Q: The target is an ATP-dependent RNA helicase from Mesangiospermae.

Target sequence: MRRSKFKNSFSSKQRRLSEAREIELLDSWIGAMKPDSGTNPLSIPPPPPAAPVGRIPGGGFSPYAGCKLFRQLPISQKTKDGLAPKYTEMSEIQRASLPHSLCGRDILGAAKTGSGKTLAFIIPVIEKLYRARWGPEDGVGGIIISPTKELAGQLFEELKFVGKHHGLSAGLLIGGRKDVDEEKQCVNSLNILVCTPGRLLQHMDETPNFECSQLQVNI

Starting minibinder: MMTFKEFLKKLIELQKKAKESKDIEEVKKAAKEIVKEFKESHPNIPLPYSYDDLIFFAILLKKR

This is the structural model for those sequences.
Amino acid sequence: MRRSKFKNSFSSKQRRLSEAREIELLDSWIGAMKPDSGTNPLSIPPPPPAAPVGRIPGGGFSPYAGCKLFRQLPISQKTKDGLAPKYTEMSEIQRASLPHSLCGRDILGAAKTGSGKTLAFIIPVIEKLYRARWGPEDGVGGIIISPTKELAGQLFEELKFVGKHHGLSAGLLIGGRKDVDEEKQCVNSLNILVCTPGRLLQHMDETPNFECSQLQVNI
Amino acid sequence: MMTFKEFLKKLIELQKKAKESKDIEEVKKAAKEIVKEFKESHPNIPLPYSYDDLIFFAILLKKR
Repeated sequence: MRRSKFKNSFSSKQRRLSEAREIELLDSWIGAMKPDSGTNPLSIPPPPPAAPVGRIPGGGFSPYAGCKLFRQLPISQKTKDGLAPKYTEMSEIQRASLPHSLCGRDILGAAKTGSGKTLAFIIPVIEKLYRARWGPEDGVGGIIISPTKELAGQLFEELKFVGKHHGLSAGLLIGGRKDVDEEKQCVNSLNILVCTPGRLLQHMDETPNFECSQLQVNI
Repeated sequence: MMTFKEFLKKLIELQKKAKESKDIEEVKKAAKEIVKEFKESHPNIPLPYSYDDLIFFAILLKKR
């Protein structure tokens, strides 16, 4: 009886230390993928639609070189495990977009809906919260804004699938729901919101202590 | 100086105009201008999005 209690305590402490080391390595790896310190990653133009993935002609280096599999990305093991049942190899558009979005750059894509571009929004949100050590009790940490209810629903389902091992909560905030008063009671306890703009604005106007109105962003 | 509420209101207006069968390039141009103004007001916010008709935004809040 006494040893099982201490065993559980040590196991939790060892897990936290292992995750802290993973986060340090991920932060270092993502930092190494960024341009030189004098370059704002948001100012780097997107790759051309036909840009080669990997080493460019003439022997130069591309920051996209060598990334063909999701497991090669600078992402947490929990996110790799969430992807693994369904996602092994990146599509061409995912290879072009995910390295940029993981570094916080704008995503440019002339890709059709359903091409996996949604992962380029979902994975960076999960990973940023993970690296920030965002826990269930920390409230809202990420907001994904979709132009339509249909796309918001798709993003929400993908978010749940990919993020299932992270132990974070997510909510789908779209117009036309009858239980807005119930939403107001729980929205501040959710970690990730997938929203349409109108419903998000409604919560900013009507939901007490809704923290989204004071935005701060990590670089 | 565009606030986040003003940004959302402009997105709502843009989405309404897009449903009215407007020129798709005009909608994309308007979306670019809205995002440009927001980024100028909040230069430290990374705002990944698609430049086509389907605009997704991810906003990350700081832990307190």

A: All structures and effects discussed here come from computation, not from experiment.

Q: What do the binder mutations S21T and I59V do in the first round?

A: They are predicted to be tolerated, with no real change, so the starting design remains the reference, the design on which the next mutations are made. Binder loop position 21 has no lasting contact as either residue. In the binder's second strand, I59 forms a backbone hydrogen bond with target I143, whereas V59 rests against target K128.

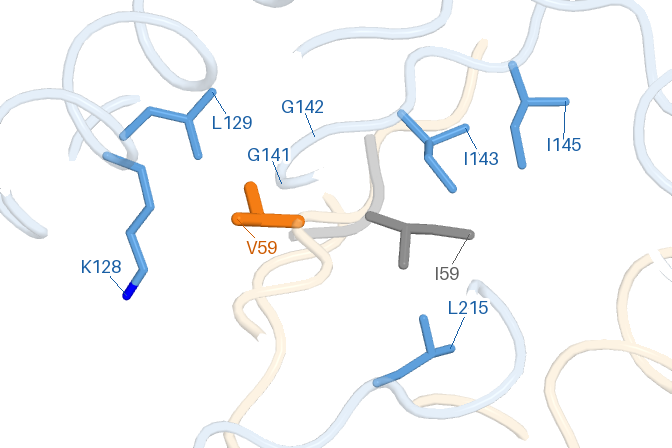
I59V near target K128 and I143, with the old side chain gray, the new one orange and target residues blue. Dashes in these pictures mark polar contacts in a single prediction; some don't hold up in repeat predictions, and the text doesn't count them.

Q: What about P48L, in the first strand?

A: This is predicted to be advantageous and becomes the reference. Proline lies against target I107; leucine keeps that contact and also reaches target P124. The longer nonpolar side chain probably covers this hydrophobic patch more fully. Elsewhere, binder D53 gains a hydrogen bond to target T113.

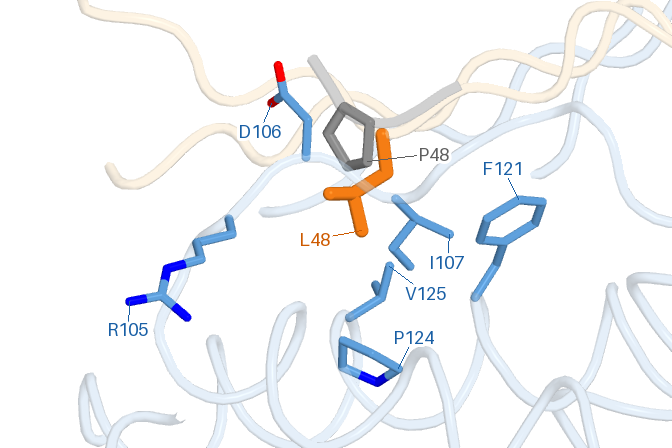
P48L with target I107, F121 and P124.

Q: And L47F, next door?

A: It is predicted to be tolerated, but brings no gain and is not kept. Leucine only grazes target D106, and phenylalanine only grazes target R105 and D106, so neither side chain seems to contribute much. Binder I12 loses touch with target G198.

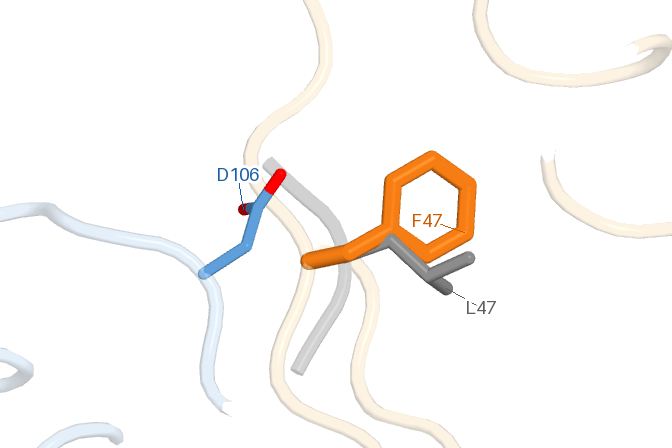
L47F beside target D106.

Q: How do L8V, D52N and F57L fare together?

A: The combination is predicted to be advantageous, and all three enter the reference. In the first helix, V8 retains leucine's contacts with target P197, L200 and L201 and adds M204. Binder loop position 52 trades contact with target A110 for a hydrogen bond to the backbone of target A111. In the second strand, L57 meets target F121, V125 and I144 just as phenylalanine does. Binder D53 loses its bond to target T113. No single mutation can be credited.

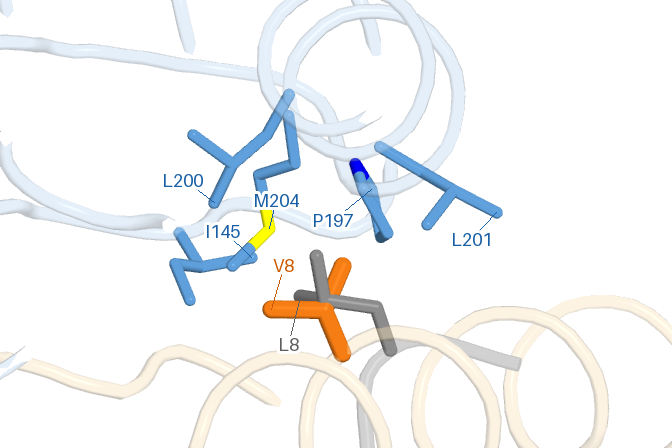
L8V among target P197, L200, L201 and M204.

Q: What happens with L48F and L61K?

A: The pair is predicted to be damaging and is dropped. L48 sits against target S101, I107, F121 and P124, but F48 lies by target G104 and R105, perhaps because the ring fits the original patch poorly. In the binder's tail, L61 contacts target L129, A132 and W134 and bonds to the backbone of G141, while lysine merely brushes W134. Both positions give up hydrophobic contact, so either could be responsible.

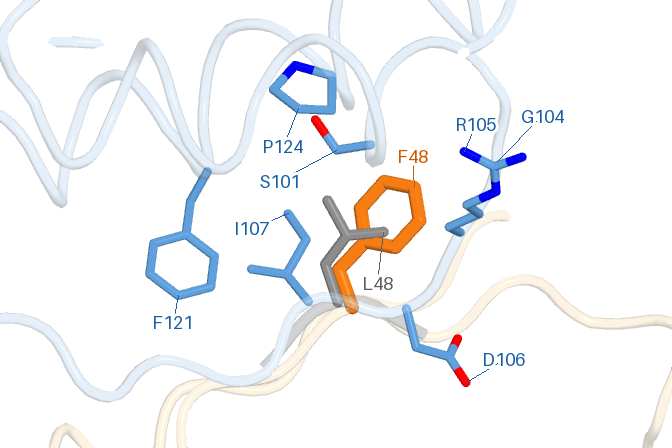
L48F with target G104, R105, I107, F121 and P124.

Q: What does the loop mutation P46Q do?

A: It is predicted to be tolerated, leaving the reference unchanged. Proline hardly reaches target D106, whereas glutamine hydrogen-bonds to the backbones of target S101 and R105. Losses elsewhere may offset the gains: binder L11 leaves target P197, and binder L61 loses its backbone bond to target G141.

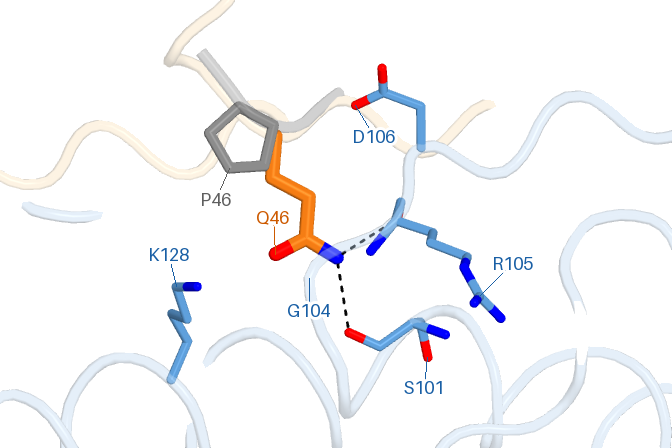
P46Q near target S101, G104 and R105.

Q: And K63E, in the tail?

A: The charge reversal is predicted to be damaging, so lysine stays. K63 lies against target W134 and forms a salt bridge with target D138. Glutamate finds no stable partner, plausibly because it cannot pair with another acidic side chain.

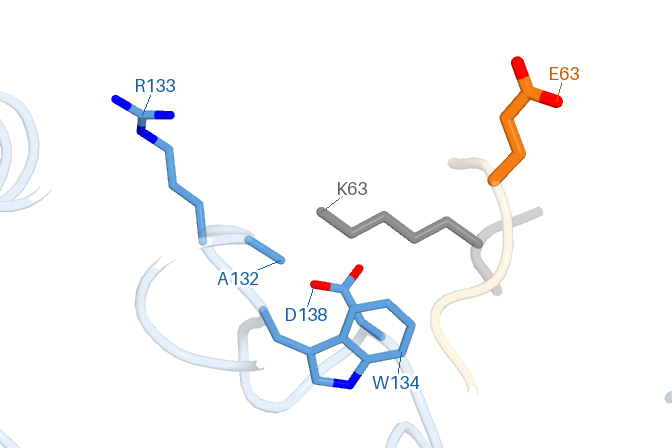
K63E with target W134 and D138.

Q: What about K63L at the same position?

A: This too is predicted to be damaging and is discarded. Leucine holds on to neither target W134 nor D138, and, as with glutamate, binder L61 loses its backbone bond to target G141. Since an uncharged residue also does worse, losing lysine's interactions seems a better explanation than repulsion alone.

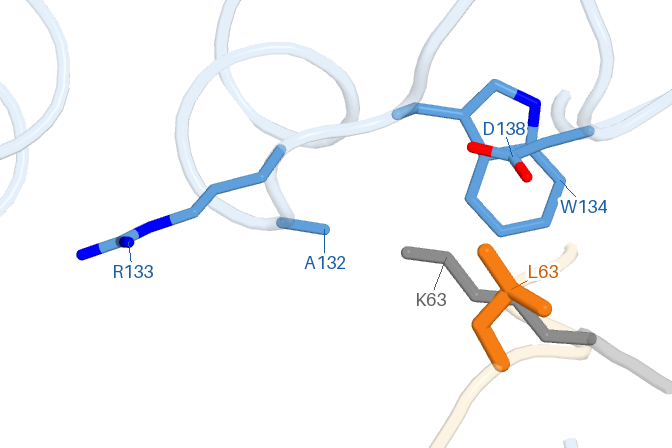
K63L with target R133, W134 and D138.

Q: How does P46I turn out?

A: It is predicted to be damaging, and proline is retained. Isoleucine replaces a faint contact with target D106 by contacts with target G104 and K128, but binder L11 parts from target P197 and binder K63 no longer nestles against target D138. Given that glutamine is tolerated, this loop may dislike a side chain that branches close to the backbone.

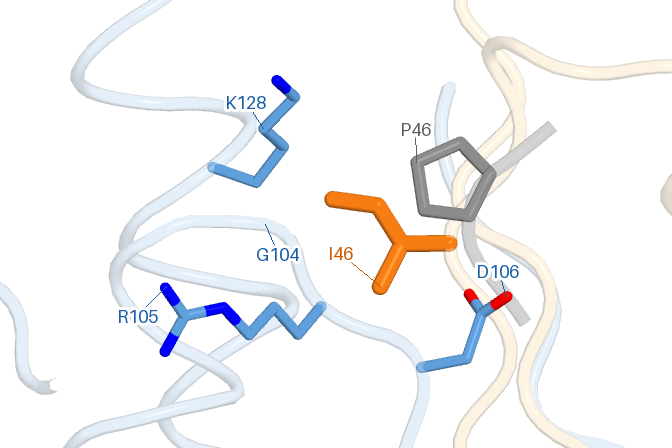
P46I near target G104, D106 and K128.

Q: What comes of K9Q, Y49S and F56S?

A: Together they are predicted to be strongly damaging, and none is kept. Binder helix position 9 touches target L201 either way. In the first strand, Y49 lies along target D106, I107 and L108, while serine makes backbone bonds with target I107 and G109. In the second, F56 has a backbone bond with target I145, which S56 exchanges for contact with target F121. Removing both aromatic rings may cost packing and strand stability that the new hydrogen bonds cannot repay.

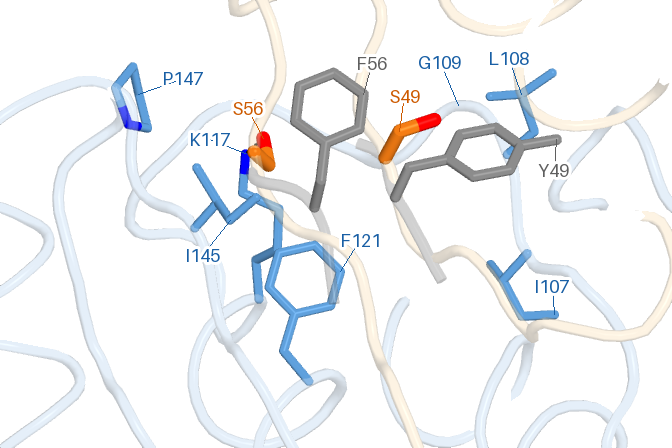
Y49S and F56S with target I107, L108, G109, F121 and I145.

Q: And K39L, L47F and L61I?

A: This round is also predicted to be strongly damaging, so the reference stands. In the second helix, K39L removes a salt bridge with target D106. Binder F47 keeps a backbone bond to target D106 and adds one to I107. Binder I61 still meets target L129 and W134 and picks up K128, but loses A132 and the G141 backbone bond. Because L47F alone is tolerated in an earlier reference, the other two are likelier causes.

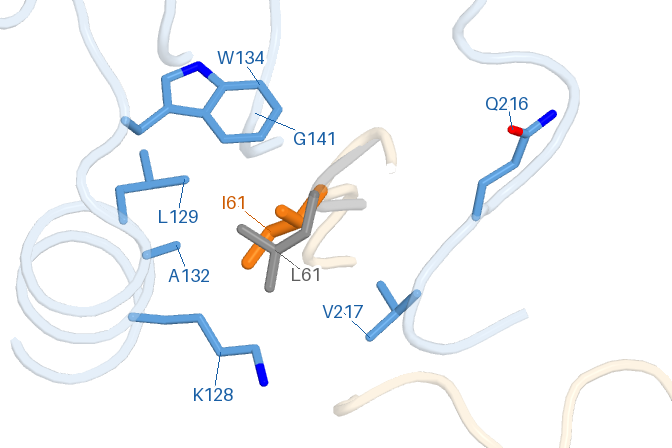
L61I among target K128, L129, A132 and W134.

Q: What is the effect of N44Y, F56L and L57D?

A: The set is predicted to be damaging and is not adopted. Binder loop position 44 contacts target V217 before and after. Binder L56 lacks phenylalanine's backbone bond to target I145, and D57 only skims target I143 and I144, where leucine fits against F121, V125 and I144. A charged carboxylate is costly to bury among nonpolar residues, which probably contributes, though this round does not isolate it.

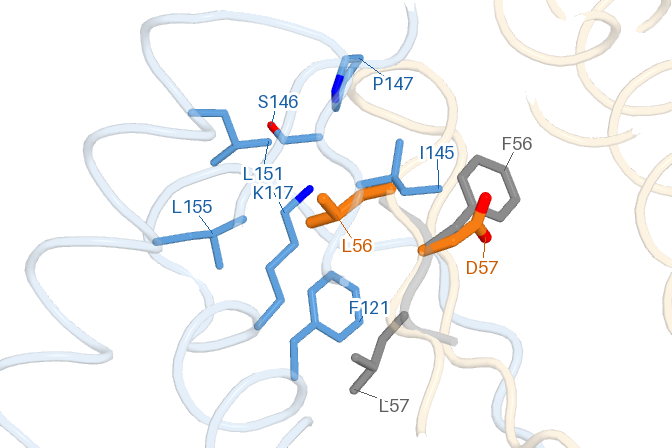
F56L and L57D near target F121, I145 and L151.

Q: What about R64M, at the binder's C-terminus?

A: It is predicted to be damaging, so arginine remains. R64 forms a salt bridge with target E211, while uncharged methionine makes no persistent contact. Binder F4 and I45 also lose target L215, so the terminal charge may help seat other parts of the binder.

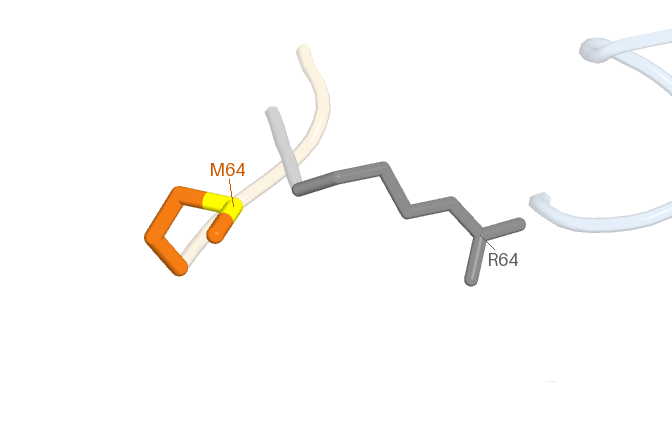
R64M, with the old binder laid onto the new pose and no target residue close enough to draw.

Q: How do L47F and I59A do together?

A: They are predicted to be damaging and are set aside. Binder position 47 loses its backbone bond to target D106. Binder I59 leans on target K128, whereas alanine has only glancing contact with target G141 and L215. With L47F and I59V each tolerated in earlier rounds, a reasonable inference is that alanine is too small here or supports the strand less well.

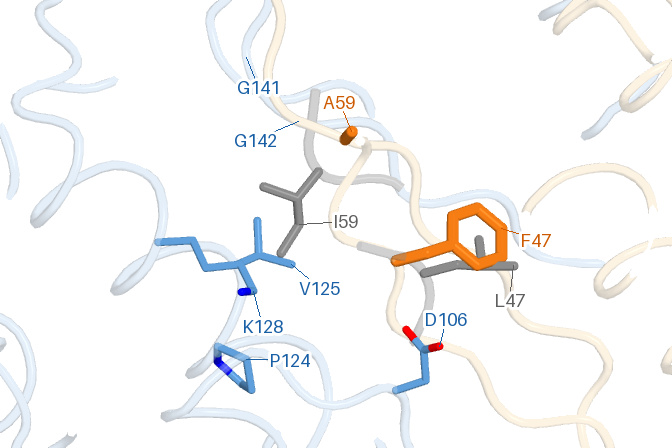
I59A and L47F with target D106, K128 and G141.

Q: And F4E, H42M and L60F?

A: These are predicted to be strongly damaging, and none carries forward. In the first helix, F4 sits among target I143, M204, C212 and L215; glutamate abandons that nonpolar cluster for target S213. Binder L60 bonds to the backbone of target G141 and contacts I143 and L215, but F60 shifts to target V125 and K128. Binder position 42 makes no lasting contact either way, so the displaced hydrophobic anchors are the likely cause.

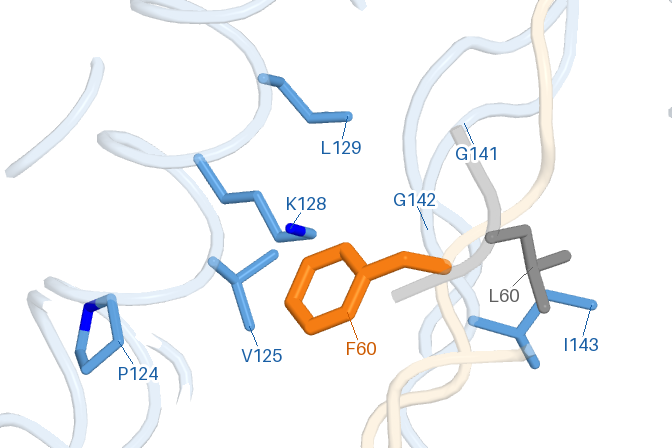
L60F with target V125, K128, G141 and I143.

Q: What happens with L57F and K62L?

A: This pair is predicted to be damaging, and the reference holds. Restoring phenylalanine at binder position 57 swaps leucine's packing with target F121, V125 and I144 for marginal contact with I144 and I145. In the tail, K62 rests on target Q216, while leucine only brushes target W134, G141 and L215. Phenylalanine occupies leucine's patch in an earlier reference, so size alone is unlikely to explain this.

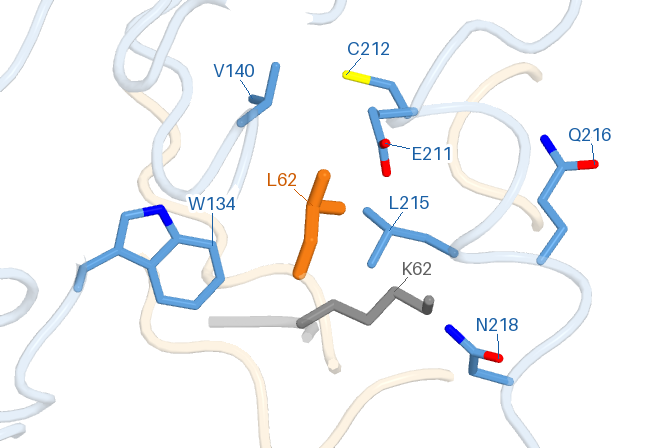
K62L near target W134, L215 and Q216.

Q: What do K5R and H42F do?

A: They are predicted to be advantageous, and both join the reference. In the first helix, arginine preserves lysine's contacts with target L201 and M204 and its salt bridge with D205. In the binder loop, H42 has no stable partner, but F42 settles against target L215 and Q216. Binder M1 also gains target V217, while binder L61 loses its backbone bond to target G141. The new aromatic contact is a plausible source of the gain, although neither mutation is tested alone.

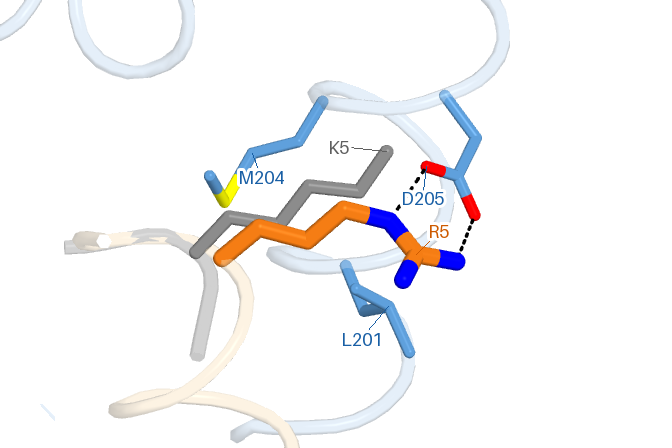
K5R with target L201, M204 and D205.

Q: And K62F with R64K?

A: The pair is predicted to be tolerated, with no net benefit, and is not kept. Binder position 62 goes from grazing target W134 to resting on target L215. In this reference, R64 only skims target D138, G139 and E211, and K64 has no persistent contact. There may be little left to lose here, and lysine, unlike methionine, preserves the charge.

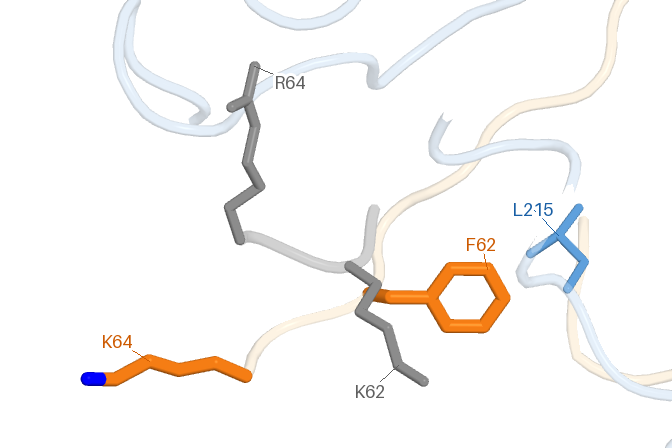
R64K and K62F with target L215, the old binder laid onto the new pose.

Q: Which design is best overall?

A: It is the one carrying K5R, L8V, H42F, P48L, D52N and F57L, which is predicted to be far better than the start and has a confidently modelled interface.

Final sequence: MMTFREFVKKLIELQKKAKESKDIEEVKKAAKEIVKEFKESFPNIPLLYSYNDLIFLAILLKKR

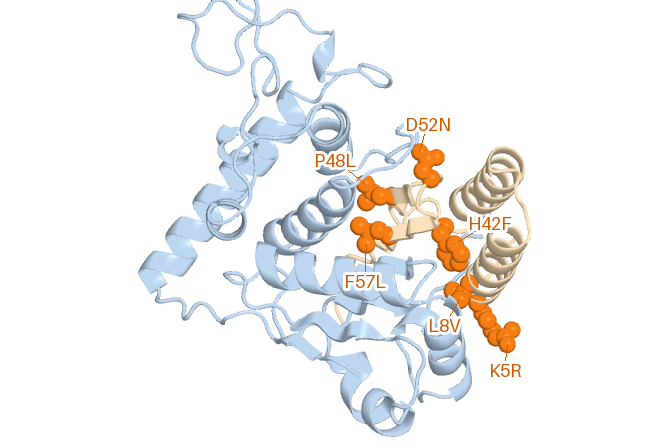
The whole final complex, with the target pale blue, the binder pale orange and side chains that differ from the start as orange spheres.

Q: What does this target want from a binder?

A: The predictions favor nonpolar packing around a paired strand. Binder F56, A58 and L60 make backbone bonds with target I145, I143 and G141, while binder I55 and L57 cover the hydrophobic surface around target F121. On the first helix, binder F4, V8, L11 and I12 supply nonpolar side chains for the region around target P197, L201 and M204. Leucine is favored at binder position 48, against target I107, and the best design places an aromatic ring at 42, beside target L215.

Around this core, the predictions favor positive charge near acidic residues: binder R5 with target D205, binder K39 with target D106, and basic residues at binder positions 63 and 64, although their salt bridges do not persist in the final model.

They disfavor removing those tail charges or putting isoleucine at binder position 46. Judging from combined mutations only, they also disfavor charge at binder positions 4, 57 and 61, very small side chains at 49, 56 and 59, and phenylalanine at 48 or 60.